# Designing a minibinder against a Leptospira sporulation and cell division repeat protein

The binder covers a patch of strands and neighbouring loops on the sporulation and cell division repeat protein of Leptospira interrogans. This surface mixes aromatic, aliphatic and positively charged side chains.

Target sequence, possibly a single domain: MNSKESISGVNGDSKILYPPQAGETNYLVVVGTSDSLQAVGLGKRILMARNEFKGRIFRSSKGELYLGYFYSEEEAKEALEKIQPLNDPLFHSAKVRALKL

Starting binder, 85 residues: NIYVRQRVYLRATDEDGEEVEIEFEIKGPASKEDRKKLKRLERINKKFRKNPSKKLQKEMIRLMRELAEGGLMLIPLRMRRIKKQ

A model of the two together, with the target as the first chain:
């Protein structure tokens, strides 16, 4: 018998953690939004289309929109492929960036 | 357990060689042991923000990972470029 995972009746709780890896290259998908209002709007669109990105969406102080942290370039490219077809030019031109910690 | 909410700041180098500060939020129900780790993390993060070093950052990331593995949420909030001198 084994219920091994927590079963929750509460949707929206994130128990998925995506911290950057120390001493390694981490990857982000960058959407080139220009302000926080635009970033919030497009971030909501990502979540509506791809719920698997819940808990992975955040913004820069300049209002850029990111998905991450991804731990391999391949993982980040897969995420990029999932958002590029969404109907907005900023999704079409999104790109993967690397951050070394 | 007491619900906590705490910010922690790390540094990274992007592809262009520019340094950025990364802000995280750590939140959730914290045990007594979690709260001891959070106090240590806060003290180290204060030192790190004044005088960054790889040693302090490695220790902060270790503490962050332990807290996350123990059940606290670790949420990236934002990044900003570090102003040059």
């Amino acid at each position: 018998m084994n219920s091994k995972e927590s079963i929750s009746g509460v949707n929206g709780d994130s128990k998925i953690l995506y911290p950057p890896q120390a001493g390694e290259t981490n990857y982000l998908v960058v959407v080139g939004t220009s302000d926080s209002l635009q970033a919030v709007g497009l971030g909501k669109r990502i979540l509506m289309a791809r719920n698997e990105f819940k808990g992975r969406i955040f913004r820069s102080s300049k209002g850029e929109l990111y998905l991450g942290y991804f731990y391999s370039e391949e993982e980040a490219k897969e995420a990029l492929e999932k958002i590029q077809p969404l109907n907005d030019p900023l999704f079409h031109s999104a790109k993967v960036r690397a951050l070394k910690l | 357990n007491i619900y906590v909410r705490q910010r922690v700041y790390l540094r990274a180098t992007d592809e262009d060689g520019e340094e950025v500060e990364i802000e995280f939020e750590i939140k959730g129900p914290a045990s007594k042991e979690d709260r001891k780790k959070l106090k240590r993390l806060e003290r180290i993060n204060k030192k790190f923000r004044k005088n960054p070093s790889k040693k302090l950052q490695k220790e902060m990331i270790r503490l962050m990972r332990e807290l996350a593995e123990g059940g606290l949420m670790l949420i990236p909030l934002r990044m900003r470029r570090i102003k040059k001198q």

Every structure and binding outcome here is computed by prediction, and none is measured. Each variant is built on and compared with the current lead, initially the starting binder. Substitutions are always in the binder.

## 1. R11→Y/E15→R

Problem: Is predicted binding lower or higher after R11→Y/E15→R?

Solution: Lower, and no reliable complex emerges. Binder R11, in strand 1, only grazes target L101, while loop residue E15 rests against target R97 and A98 and hydrogen-bonds to the A98 backbone. An arginine there may repel target R97, though the tyrosine could also contribute.

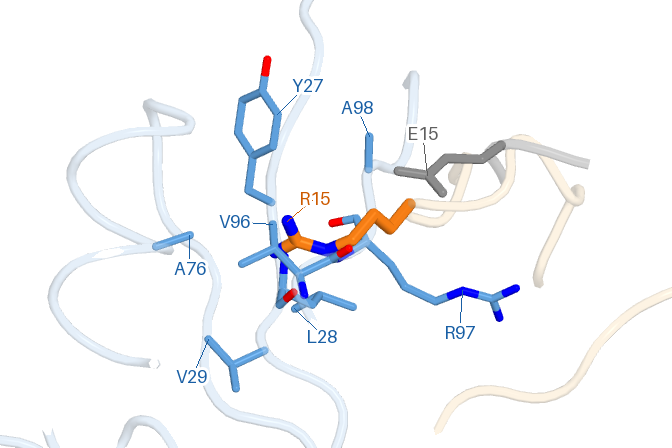
E15→R, overlaid on the earlier pose near target R97 and A98, with the old side chain gray, the new one orange and target residues blue. Each close-up shows one of several predicted models, with close polar atoms joined by dashes; the description keeps to bonds found in a majority of the models.

## 2. E69→I/R80→G

Problem: Does E69→I/R80→G reduce predicted binding?

Solution: No, it holds about level, and the lead stays. In helix 2, binder position 69 goes from no lasting contact to brushing target K15. In strand 3, glycine gives up a marginal touch on target S61. Both sites seem peripheral, although binder E15 loses its backbone-to-backbone hydrogen bond with target A98.

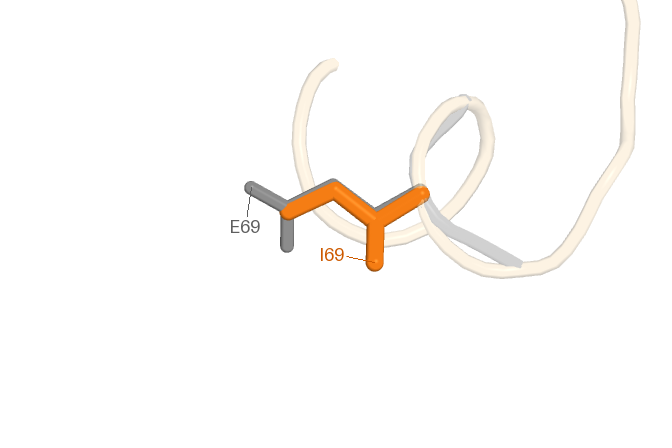
E69→I, with the old binder overlaid on the new pose and no target residue near enough to draw.

## 3. A12→Q/A68→V

Problem: After A12→Q/A68→V, does predicted binding go down?

Solution: Yes, it goes down, and the placement becomes uncertain. Binder A12, in strand 1, nestles against target L99 and L101, whereas A68, in helix 2, has no regular partner. A longer, polar glutamine probably suits those leucines poorly, but its effect is not isolated.

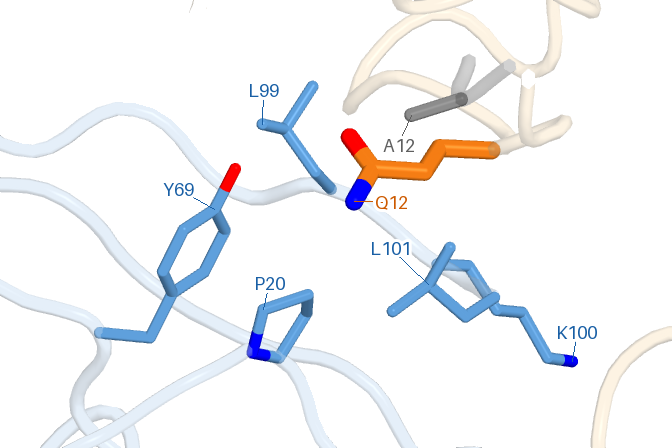
A12→Q beside target L99, K100 and L101.

## 4. R78→F/M79→Q

Problem: Is modelled binding lower or higher with R78→F/M79→Q?

Solution: Much higher, and this variant becomes the current lead. In strand 3, binder R78 only skims target R59, S60 and S61, while phenylalanine settles against S61. Binder M79 lies against target L28, F58, Y66 and L99, and glutamine trades that packing for a hydrogen bond to target Y69.

Nearby, binder L74 gains a backbone hydrogen bond with target I16, and binder M73 and I75 meet target K15 and S14. Removing a positive charge near target R59 and adding a polar anchor may both help seat the strand.

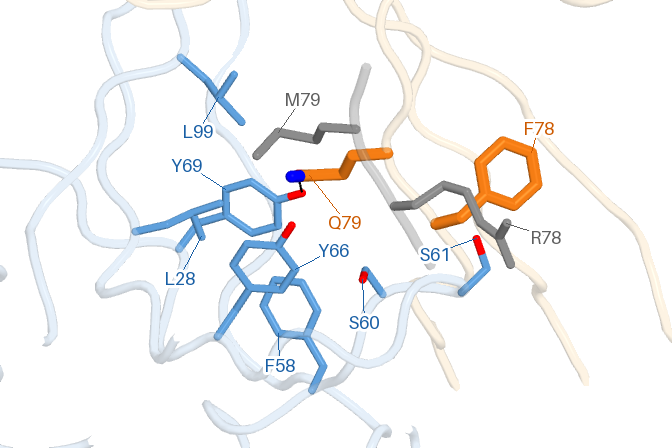
R78→F/M79→Q among target F58, S61, Y66 and Y69.

## 5. T13→L/L74→E

Problem: Does T13→L/L74→E weaken the predicted interaction?

Solution: Yes, greatly, leaving no dependable pose. In the lead, binder T13 and L74 form backbone hydrogen bonds with target K100 and I16 respectively, and L74 also covers target P19. Glutamate would put a charge against that nonpolar ring, while losing threonine's strand-favoring shape may unsettle strand 1.

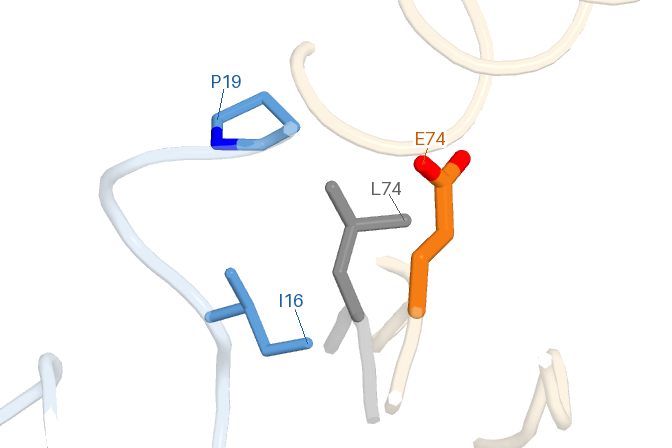
L74→E near target I16 and P19.

## 6. A12→S/I61→F

Problem: After A12→S/I61→F, is binding expected to fall?

Solution: Yes, it falls sharply, and the binder cannot be placed reliably. Serine brings a hydroxyl to where binder A12 meets target L99 and L101. In helix 2, phenylalanine may crowd the spot where binder I61 touches target A22. Either could be responsible.

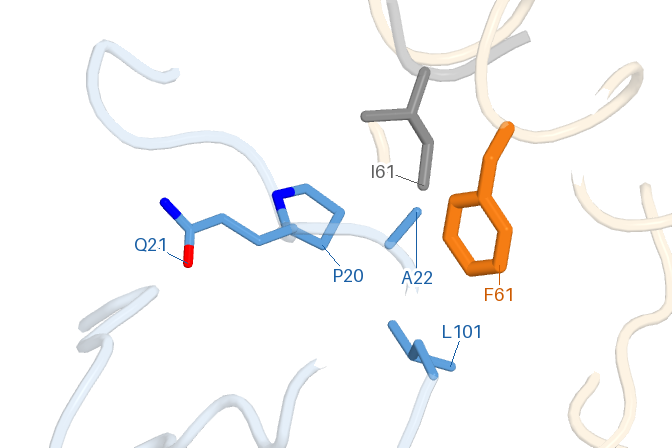
I61→F beside target P20, Q21 and A22.

## 7. D14→N/E15→I

Problem: Is computed binding lower or higher after D14→N/E15→I?

Solution: Far lower, with no trustworthy arrangement. Binder D14 only brushes target A98 and L99, but E15 lies against target R97 and hydrogen-bonds to the A98 backbone. Both negative charges disappear from a region facing arginine, and isoleucine's side chain cannot hydrogen-bond, which plausibly explains the loss.

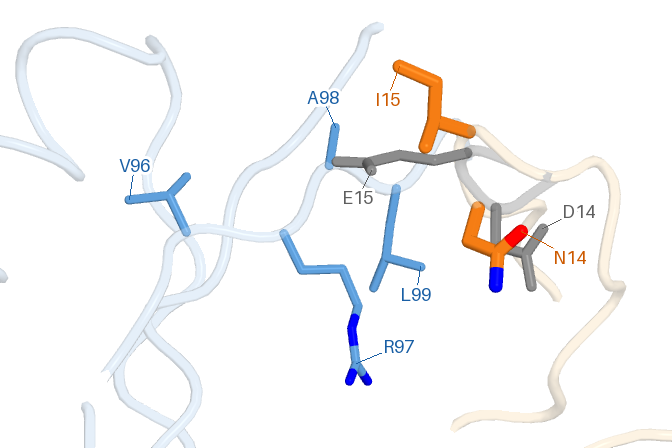
D14→N/E15→I near target R97, A98 and L99.

## 8. T13→Q/I61→M

Problem: Does T13→Q/I61→M reduce predicted binding?

Solution: Yes, by a wide margin. Binder Q13 keeps the backbone bond to target K100, and M61 reaches beyond target A22 to P20 and Q21. The binder shifts, gaining contacts that include a salt bridge from its E15 to target R97.

However, binder K58 and R65 lose their packing on target A22 and P19, and L74 loses its bond to target I16. The longer methionine may displace helix 2, though these mixed changes do not clearly explain so large a drop.

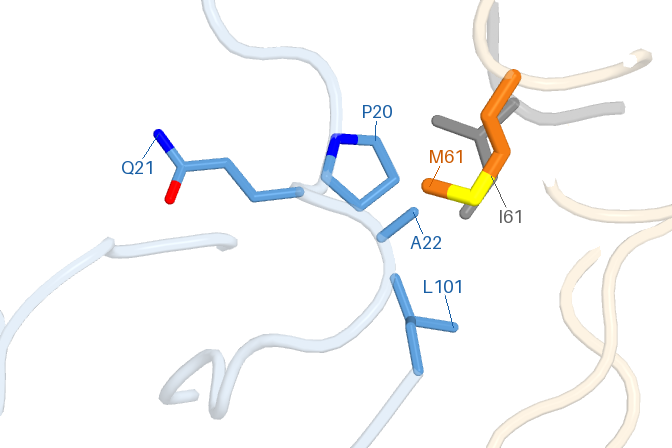
I61→M beside target P20, Q21 and A22.

## 9. E15→M/P76→H

Problem: With E15→M/P76→H, does modelled binding go down?

Solution: Yes, it goes down. Binder M15 still touches target A98, but loses the hydrogen bond and the contact with target R97. In strand 3, binder P76 sits against target I16 and F58, while histidine keeps only F58. Binder Q79 also loses its bond to target Y69, and L10 leaves target L101. New packing elsewhere, including binder V20 on target L99, apparently cannot compensate.

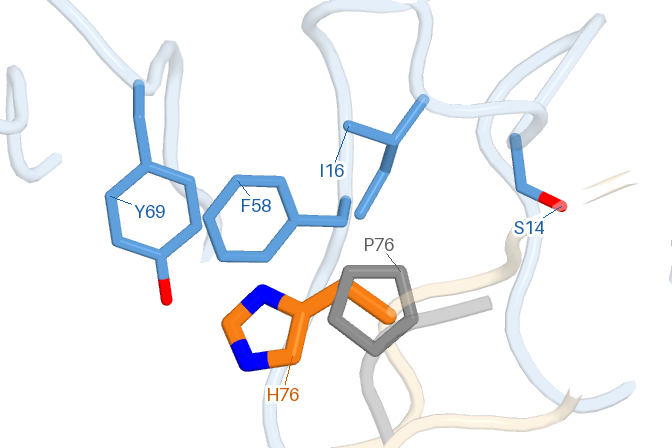
P76→H near target I16, F58 and Y69.

## 10. E15→V/K27→V

Problem: Is predicted binding lower or higher after E15→V/K27→V?

Solution: Much lower, and no convincing pose remains. Binder K27, in strand 2, has no consistent target contact, so suspicion falls on position 15. Like arginine, isoleucine and methionine before it, valine lacks the carboxylate that seems to suit target R97 and the A98 backbone.

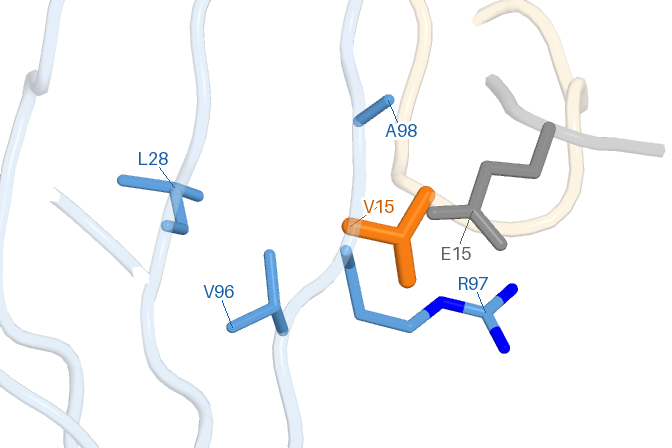
E15→V, overlaid on the earlier pose near target R97 and A98.

## 11. Q57→L/P76→Y

Problem: Does Q57→L/P76→Y reduce computed binding?

Solution: Yes, severely, and the complex is left undefined. Binder Q57, in helix 2, makes only glancing contact with target L101, whereas P76 fits against target I16 and F58. As with histidine, an aromatic ring may be too bulky here, and it removes proline's backbone constraint.

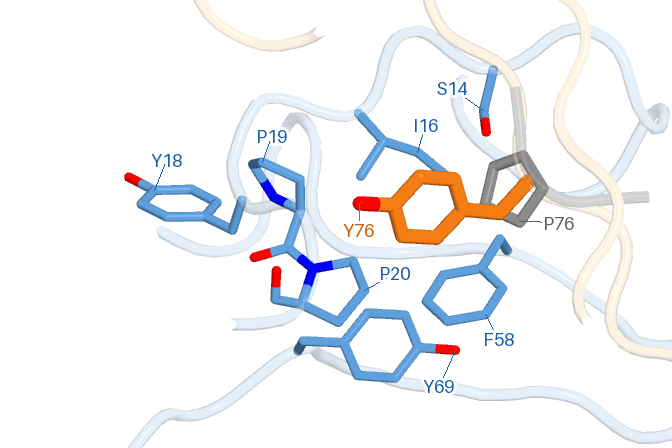
P76→Y among target I16, P19 and F58.

## 12. Q57→W/R65→L

Problem: After Q57→W/R65→L, does predicted binding drop?

Solution: Yes, steeply, with no reliable docking. Binder R65, in helix 2, lies over target P19 and hydrogen-bonds to the backbone of target P19 and P20, bonds a leucine side chain cannot make. Tryptophan also adds nonpolar bulk near target L101, so the cause remains unresolved.

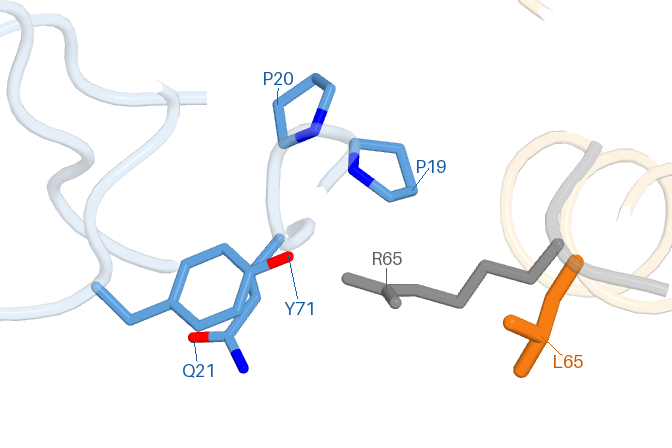
R65→L, overlaid on the earlier pose near target P19, P20 and Y71.

## 13. I61→V/A68→I

Problem: Is modelled binding lower or higher after I61→V/A68→I?

Solution: Higher, making this the current lead. Binder V61 keeps target A22 and adds P19, while I68 reaches target Y18, where alanine had no steady partner. Less bulk at one point on helix 2 and more at another may match this loop better, consistent with the poorer phenylalanine and methionine variants at 61.

The pose moves: binder L10 meets target P20, I22 meets target Y69, and E15 forms a salt bridge with target R97. The contacts of binder residues 73–75 with target S14, K15 and I16 gained in variant 4 are lost, so they appear dispensable.

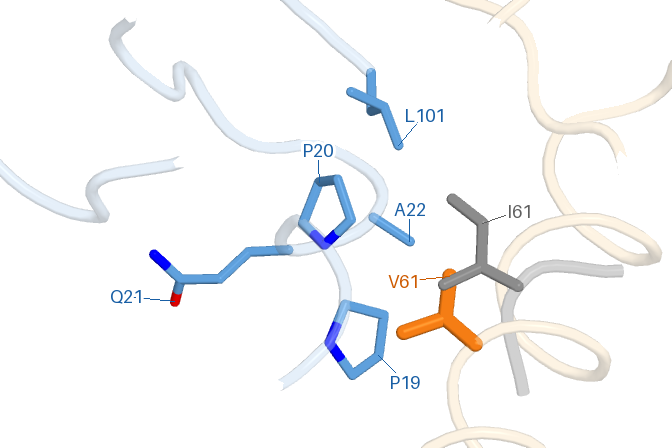
I61→V beside target P19, P20 and A22.

## 14. I22→R/F24→W

Problem: Does I22→R/F24→W lower expected binding?

Solution: Yes, markedly, and no credible pose is found. In strand 2, binder I22 and F24 both press against target Y69, and F24 also meets target P20. A charge and a larger ring probably fit this nonpolar cluster badly, though their effects cannot be separated.

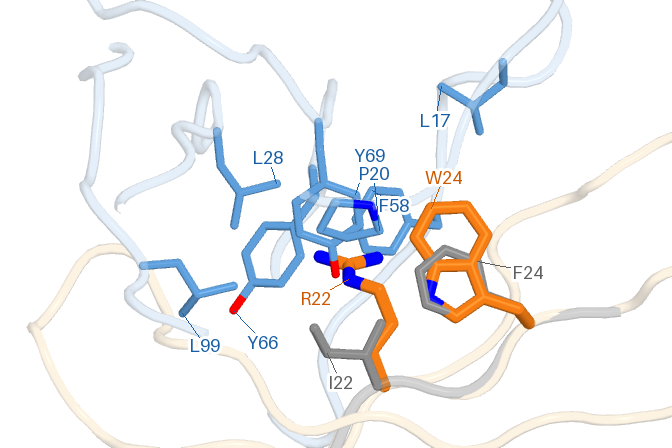
I22→R/F24→W, overlaid on the earlier pose near target P20, F58 and Y69.

## 15. I22→L/K54→P

Problem: After I22→L/K54→P, does predicted binding go down?

Solution: No, it goes up instead, and this variant becomes the current lead. Binder L22 touches target Y69 as isoleucine did, and neither lysine nor proline at 54, in helix 2, holds a target contact. Binder I68 additionally reaches target P19. Subtle repacking or a stiffer backbone could help, but the contacts explain little of the gain.

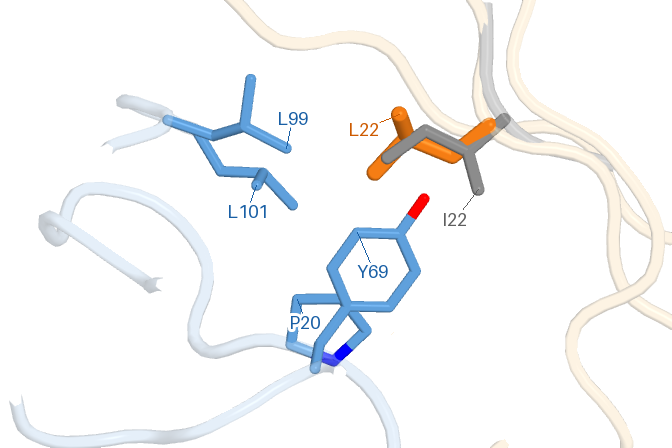
I22→L near target P20, Y69 and L99.

## 16. A12→Y/L77→D

Problem: Is computed binding lower or higher with A12→Y/L77→D?

Solution: Far lower, without a dependable complex. Binder L77 only skims target F58 and R59, though aspartate could disturb strand 3. Tyrosine replaces binder A12 against target L99 and L101. Together with the glutamine and serine variants, this suggests position 12 needs to be both small and nonpolar.

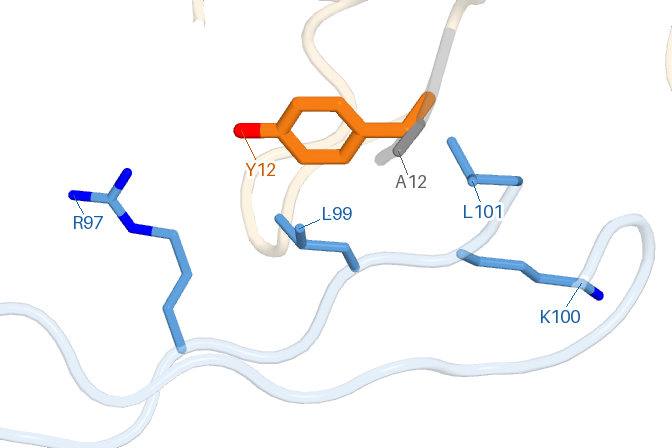
A12→Y beside target L99, K100 and L101.

## 17. R11→M/L22→Y

Problem: Does R11→M/L22→Y reduce predicted binding?

Solution: Yes, heavily, and the binder's position becomes uncertain. Binder L22 rests on target Y69, where tyrosine, like arginine, may be too large and polar. Binder R11 hardly reaches target L101, but both variants replacing it fare worse, so an indirect role is possible.

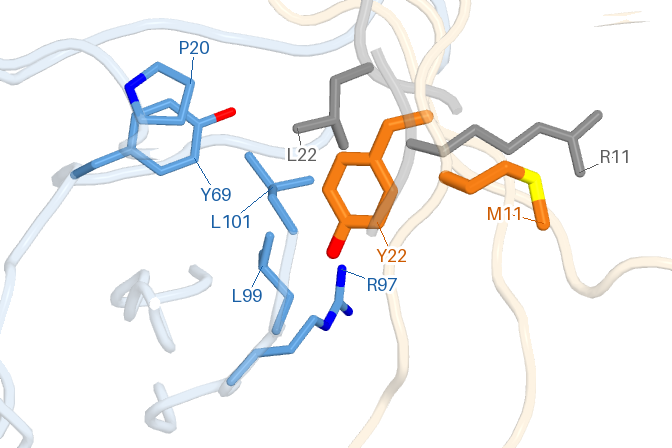
R11→M/L22→Y near target P20, Y69 and L101.

## What the predictions favor

The best design is variant 15, which carries I22→L/K54→P/I61→V/A68→I/R78→F/M79→Q. It has a confidently modelled interface and is predicted to bind far better than the starting binder.

Its sequence: NIYVRQRVYLRATDEDGEEVELEFEIKGPASKEDRKKLKRLERINKKFRKNPSPKLQKEMVRLMRELIEGGLMLIPLFQRRIKKQ

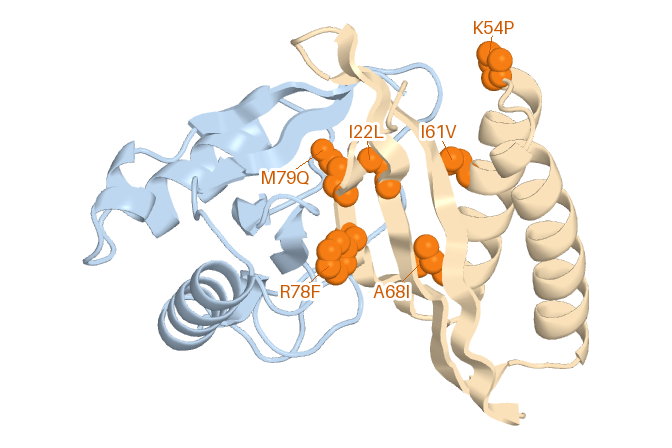
The whole final complex, with the target pale blue, the binder pale orange and side chains that differ from the start as orange spheres.

Because substitutions come in pairs, preferences at single positions are inferences. Along target residues 97–101, the predictions favor a small, nonpolar binder A12 against the leucines, with L10 alongside and T13 pairing with the target K100 backbone. Acidic binder E15 and D16 form salt bridges with target R97.

Around target Y18, P19, P20 and A22, they favor nonpolar binder side chains: compact V61, along with M64, I68 and L74. Binder R65 adds a hydrogen bond to target Y71, while aliphatic L22 and aromatic F24 cover target Y69.

Along target residues 58–61, they favor binder P76 against F58, followed by F78 and Q79. That glutamine pairs with the backbone of target R59 and S61 and hydrogen-bonds to target Y69. Binder R81 sits near the like-charged target K62, an untested possible weakness.

The predictions argue against removing the acid at binder position 15, adding bulk or polarity at 12, placing large side chains at 61 or 76, and introducing charge at 22 or 74.